Q: The target is a hemerythrin-like domain-containing protein from Pseudomonadaceae: MSQALDTLRHEHDAILSTLKILRCMAERALQGNADAGDIAALLGFLQEFVDKCHHGKEEGLLFPALQRVGLAHQGELVGELIAEHEQGRALVGALRQASTPALDAEAFAAAAEAYAVFLERHIDKENDVLFPQGPSRRSARTSWRHCSRPSLTSSCRSSGKAGTKSCTTCCTAGRPTMPAEG

The starting design is a 94-residue minibinder: MDIFEMQDRYLAILARIVVNEFAPYNEELAQKAAEAGDEKIRRLREAYEAIQNSDITDEEEQEAVLNEHFDELFMDYIDIAKELKRELRRLQAQ

The two are predicted to dock like this:
Amino acid sequence: MSQALDTLRHEHDAILSTLKILRCMAERALQGNADAGDIAALLGFLQEFVDKCHHGKEEGLLFPALQRVGLAHQGELVGELIAEHEQGRALVGALRQASTPALDAEAFAAAAEAYAVFLERHIDKENDVLFPQGPSRRSARTSWRHCSRPSLTSSCRSSGKAGTKSCTTCCTAGRPTMPAEG
Amino acid sequence: MDIFEMQDRYLAILARIVVNEFAPYNEELAQKAAEAGDEKIRRLREAYEAIQNSDITDEEEQEAVLNEHFDELFMDYIDIAKELKRELRRLQAQ
Repeated sequence: MSQALDTLRHEHDAILSTLKILRCMAERALQGNADAGDIAALLGFLQEFVDKCHHGKEEGLLFPALQRVGLAHQGELVGELIAEHEQGRALVGALRQASTPALDAEAFAAAAEAYAVFLERHIDKENDVLFPQGPSRRSARTSWRHCSRPSLTSSCRSSGKAGTKSCTTCCTAGRPTMPAEG
Repeated sequence: MDIFEMQDRYLAILARIVVNEFAPYNEELAQKAAEAGDEKIRRLREAYEAIQNSDITDEEEQEAVLNEHFDELFMDYIDIAKELKRELRRLQAQ
């Protein structure tokens, strides 16, 4: 029972759920209804939560632990995932370029869809290829304890329920409720 | 926009989108989603105030602590939204 993998899977579900926000914002941009402050907050979330926090845990804790025990001993999968994290940062850069100094709605919508599709595929690869190969192996058990720090359990989240699929219902039906009111 | 302002605004956007998923179908679930969102935003603001009044003076350390609070509040809200969605599906199956 790897607590570190459970945390990463839980974050994956949350990230997938919030890609709906990105797609809804892209739709609002195409309709002339996107707020610059809302876009800035969304891009800040992608940088801070997805890149710095989530990918930072993978690169700083998970991937080194896998390499130490040889689970990703071919190195190609881990190297591919690290390159994909860099590609994700570039796609956030494209979103930023499309929204500053002024919003280019079509460029923003294209970048938003590219990022969403990319991140969905990246997460699927981690969930379906990396995580099952790594954590289910006998030799990986000791390294997972190093990733599962006691401070995570002392945070005492009541998220012990089984991970569930994200709800992806689009907010397009709620158009009047999405103007830039905070 | 500083990191607290981005986080505060992001939670507001998230809560608004989640509430709109329920509002066409079930007002009680929409209200629960709204109340949960308000509670997470309130707790983020309280965490920010606590950090500003703490012994932590290094800006990077302050941001790291705030990010930990934000991450927990964000993840908790996503979990609540998922539970409310499961409840909506159960009611629609009746």

How does it sit on the target?

A: Every structure and outcome here is a computed prediction, unconfirmed by experiment. The binder uses helices 1 and 3. On helix 1, R9 and R16 form salt bridges to an acidic patch, while Y10, L14 and I17 gather around the target's I21. On helix 3, F70, F74 and M75 cover a largely nonpolar surface including the target's A14, F45 and F49.

Q: What does the step R9D+F70I do?

A: R9 pairs with the target's D35 and D38, and F70 rests on its F45. The variant ranks far lower, with no reliable pose. An aspartate facing two others probably causes repulsion, though either replacement could contribute.

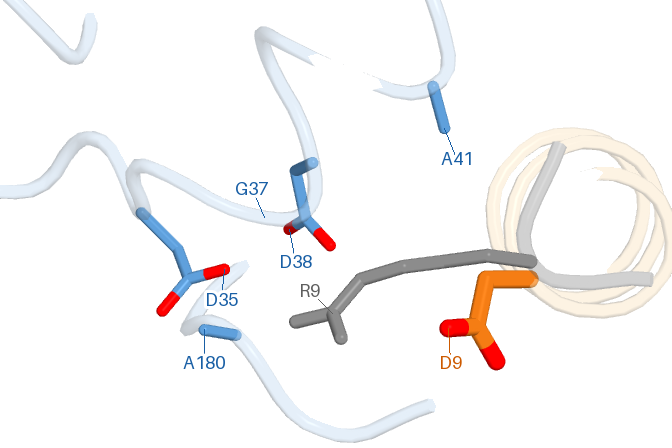
R9D near the target's D35 and D38, with the old side chain gray, the new one orange and target residues blue. Here and below, any dashes link polar atoms that lie close in one sampled model; the text follows the consensus of the predictions, so the two can differ.

Q: And F70L+D71I?

A: F70 touches the target's F45, and D71 its F49. The prediction is about level, so the parent sequence stays. L70 still meets F45 and I71 reaches the target's F49 and C53, but small losses along helix 1 may offset the added packing.

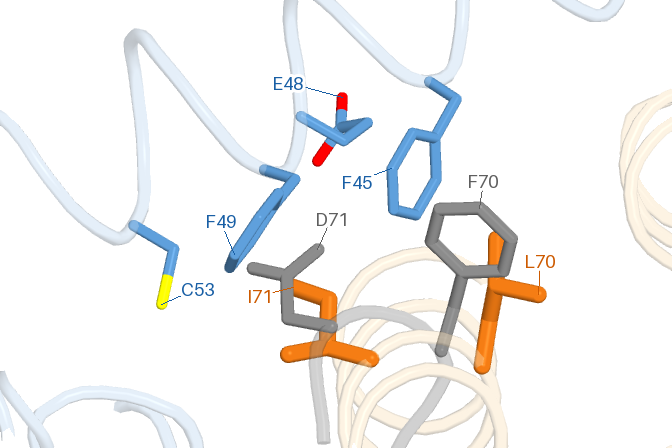
F70L+D71I beside the target's F45, F49 and C53.

Q: What about L14M?

A: L14 lies against the target's I21. The rank hardly moves, and leucine stays. Methionine touches the same residue, suggesting that either nonpolar side chain serves.

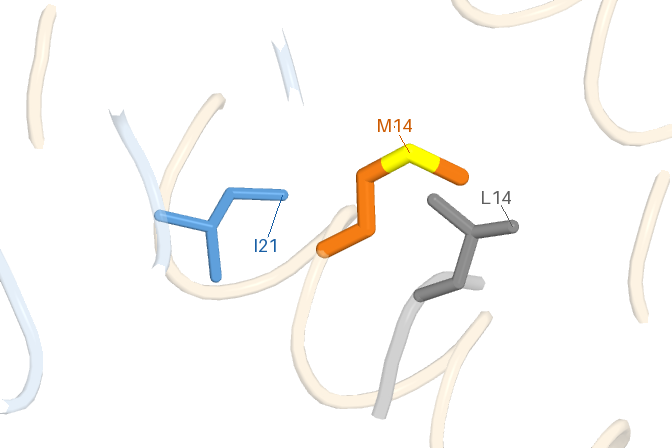
L14M next to the target's I21.

Q: How does Y10F+M75V fare?

A: Y10 nestles among the target's I21, A41, L42 and F45, while M75 covers its H10, E11, A14 and F49. This is a much poorer predicted binder, which cannot be placed with confidence. Losing the tyrosine's hydroxyl, the methionine's reach or both could be responsible.

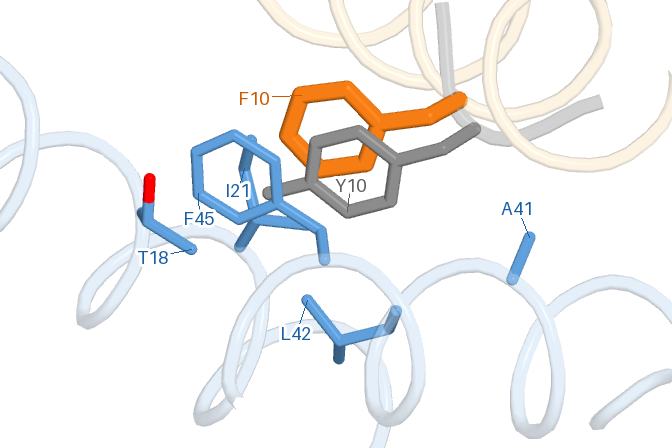
Y10F among the target's T18, I21, L42 and F45.

Q: What happens with I13N?

A: I13 leans on the target's D38. The modelled interface deteriorates sharply, leaving no trustworthy pose. Although D38 is charged, this position probably needs nonpolar bulk, since burying an amide without hydrogen-bond partners is costly.

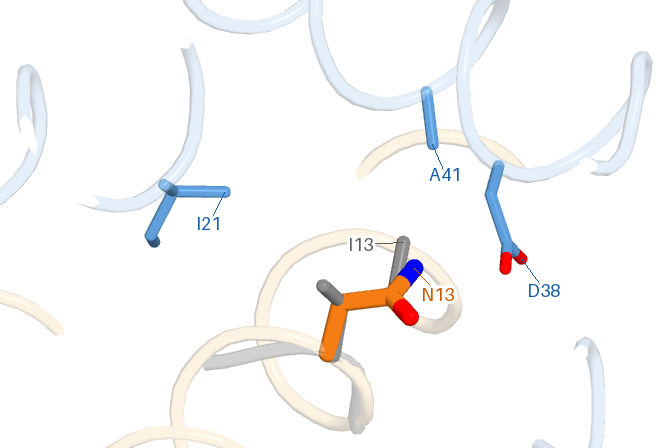
I13N near the target's I21, D38 and A41.

Q: And I17H?

A: I17 contacts the target's I21. The variant comes out far ahead in the prediction and becomes the parent sequence. H17 keeps that contact as the binder shifts: I13 gains the target's M25, while Y10 leaves its I21 and A41. The new seating may help, but the contacts do not explain so large a gain.

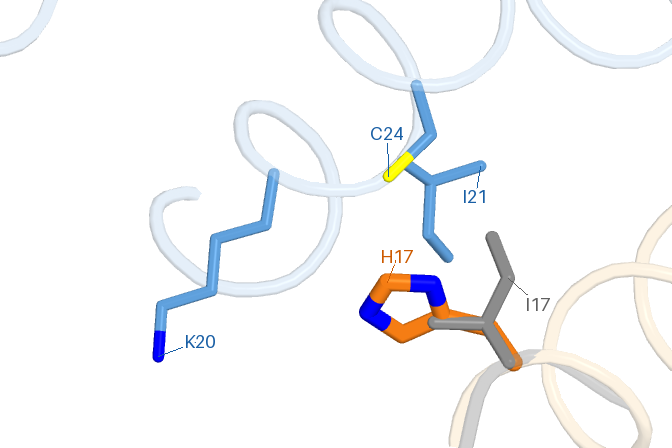
I17H beside the target's K20, I21 and C24.

Q: What does A64Q do?

A: A64, on helix 3, has no lasting contact with the target. The rank is essentially unchanged, and alanine stays. Glutamine finds no stable partner either, which probably explains it.

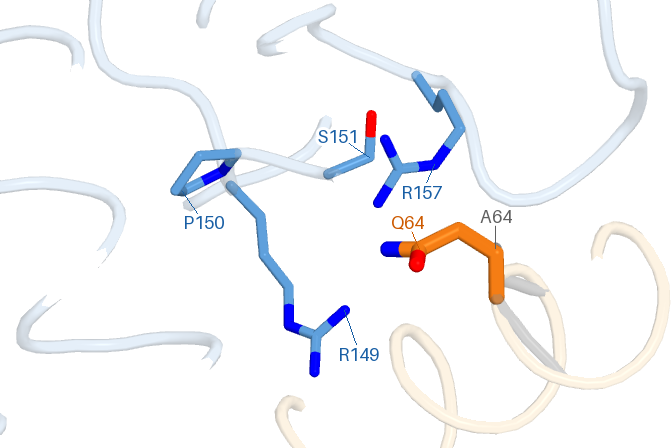
A64Q with the target's R149, P150 and R157.

Q: How about H69W+K82H?

A: H69 has no regular partner, while K82 forms a salt bridge with the target's D13. By the model, this variant is about as likely to bind, and it is not kept. W69 reaches the target's M178, while H82 only grazes its D13 and S17. A gain may cancel a loss, or neither may matter much.

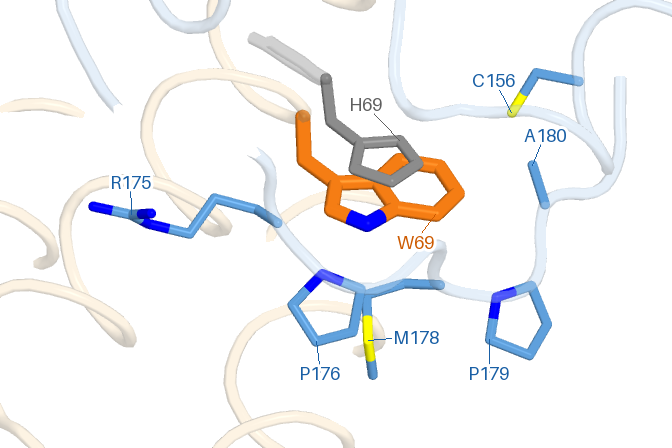
H69W near the target's P176, M178 and P179.

Q: What comes of R9Y+E72Q?

A: R9 bridges to the target's D35 and D38, whereas E72 holds no consistent contact. The pair falls far behind in the prediction. Y9 retains only the target's A41, and Q72 remains unengaged. The lost salt bridges are the likely cause, consistent with R9D+F70I, though neither step changes R9 alone.

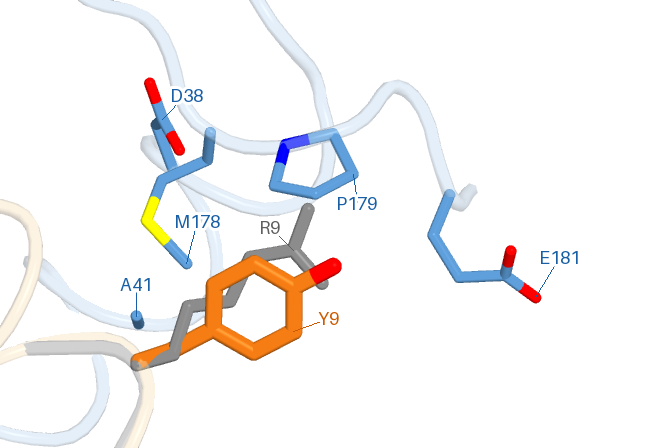
R9Y beside the target's D38 and A41.

Q: And V65I?

A: V65 makes no persistent contact with the target. The two designs rank about equally, so valine stays. Isoleucine makes none either, so its extra carbon presumably adds nothing to the interface.

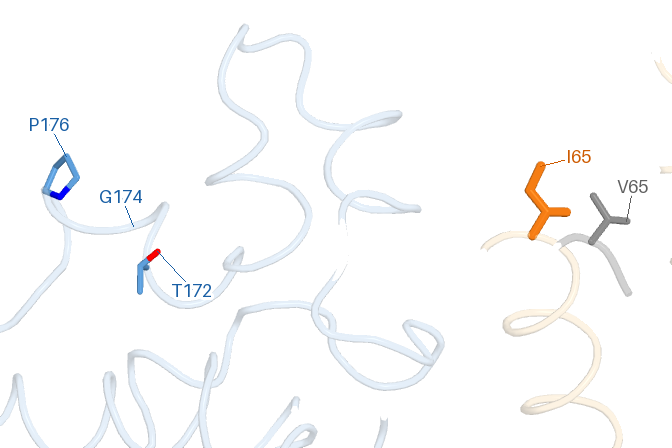
V65I with the target's T172, G174 and P176.

Q: What does M75Y do?

A: M75 sits against the target's H10, E11, A14 and F49. The variant is much less likely to bind, by the model. Y75 keeps those neighbours and adds a hydrogen bond to E11, but the binder's M1, D71 and I78 lose their contacts with the target's G37, F49 and A14, respectively. The rigid ring seems to push the binder out of position, costing more than the bond returns.

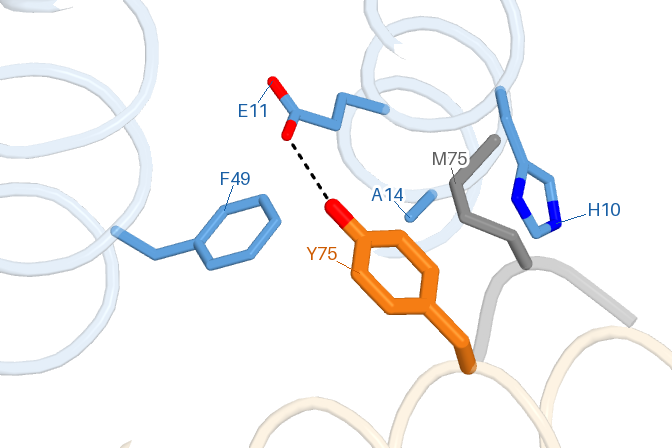
M75Y among the target's H10, E11, A14 and F49.

Q: How does D2T+I3L compare?

A: D2, in the opening loop, has no settled contact, and I3 touches the target's E48. The modelled interface improves, and both replacements enter the parent sequence. T2 stays free and L3 still meets E48, so the contacts offer no clear reason. Leucine may suit the helix better, or removing a negative charge may help, but this step cannot separate them.

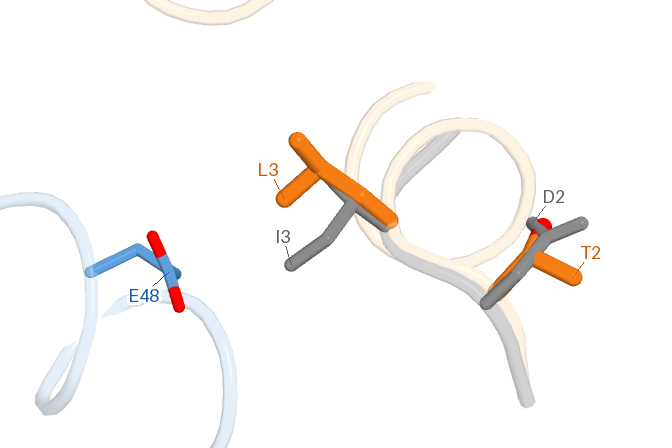
D2T+I3L near the target's E48.

Q: What about F74M?

A: In the parent sequence, F74 lies on the target's A14, F45 and F49. The variant is a better predicted binder and is carried forward. M74 covers the same residues, while the binder's I13 takes over from L14 against the target's I21. A flexible side chain may fit this surface more comfortably than a ring.

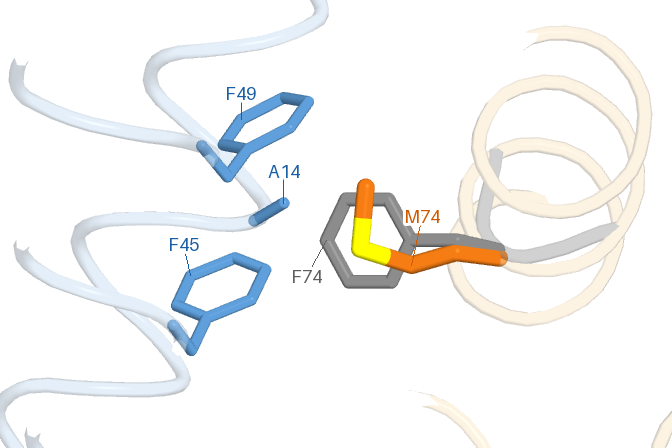
F74M against the target's A14, F45 and F49.

Q: And E5N?

A: E5, on helix 1, does not consistently touch the target. The prediction stays about the same, as does the parent sequence. N5 also lacks a partner, so the charge here probably matters little.

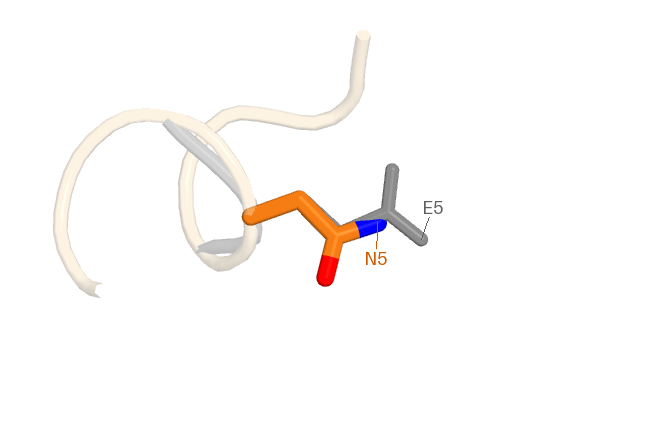
E5N, with no target residue near enough to be drawn.

Q: What happens with E68Y+M74I?

A: E68 has no stable contact, while M74 spans the target's A14, F45 and F49. This step ranks lower and is dropped. Y68 gains no steady partner, and I74 merely brushes A14. Shorter, branched isoleucine probably cannot reach the rings that phenylalanine and methionine both touch, though E68Y may contribute.

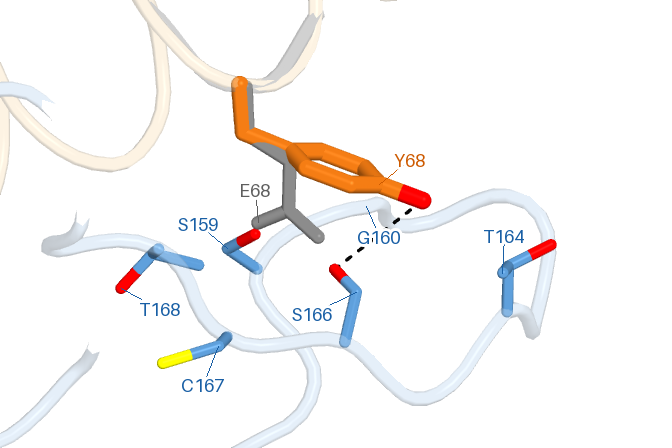
E68Y with the target's S159, T164 and C167.

Q: Which design ranks highest overall?

A: The one carrying D2T+I3L+I17H+F74M, which is far ahead of the start and has a confidently predicted interface: MTLFEMQDRYLAILARHVVNEFAPYNEELAQKAAEAGDEKIRRLREAYEAIQNSDITDEEEQEAVLNEHFDELMMDYIDIAKELKRELRRLQAQ

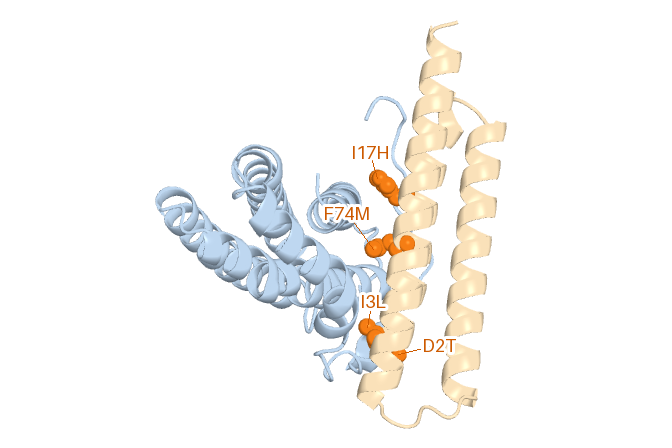
The final complex, with the target pale blue, the binder pale orange and the side chains that differ from the start as orange spheres.

Q: What does this target want from a binder?

A: The predictions favor nonpolar packing bordered by salt bridges. On helix 1, that means arginines at 9 and 16 facing the target's D35 and D38 patch, a nonpolar residue at 13 against its I21 and M25, and histidine at 17 beside its K20 and I21. In the final design, Y10 lies on the target's L42 and F45 and hydrogen-bonds to its T18. T2 and L3 are favored as a pair.

On helix 3, they favor long, flexible methionines at 74 and 75, over the target's A14 and its neighbours. D79 and K82 add polar links to the target's H10 and D13, although the K82 bridge appears dispensable alongside H69W. Binder positions 5, 14, 64 and 65 tolerate the replacements tried.

The predictions argue against asparagine at 13 and tyrosine at 75. On evidence from paired replacements only, they also discourage removing the positive charge at 9 or putting short, branched side chains at 74 or 75.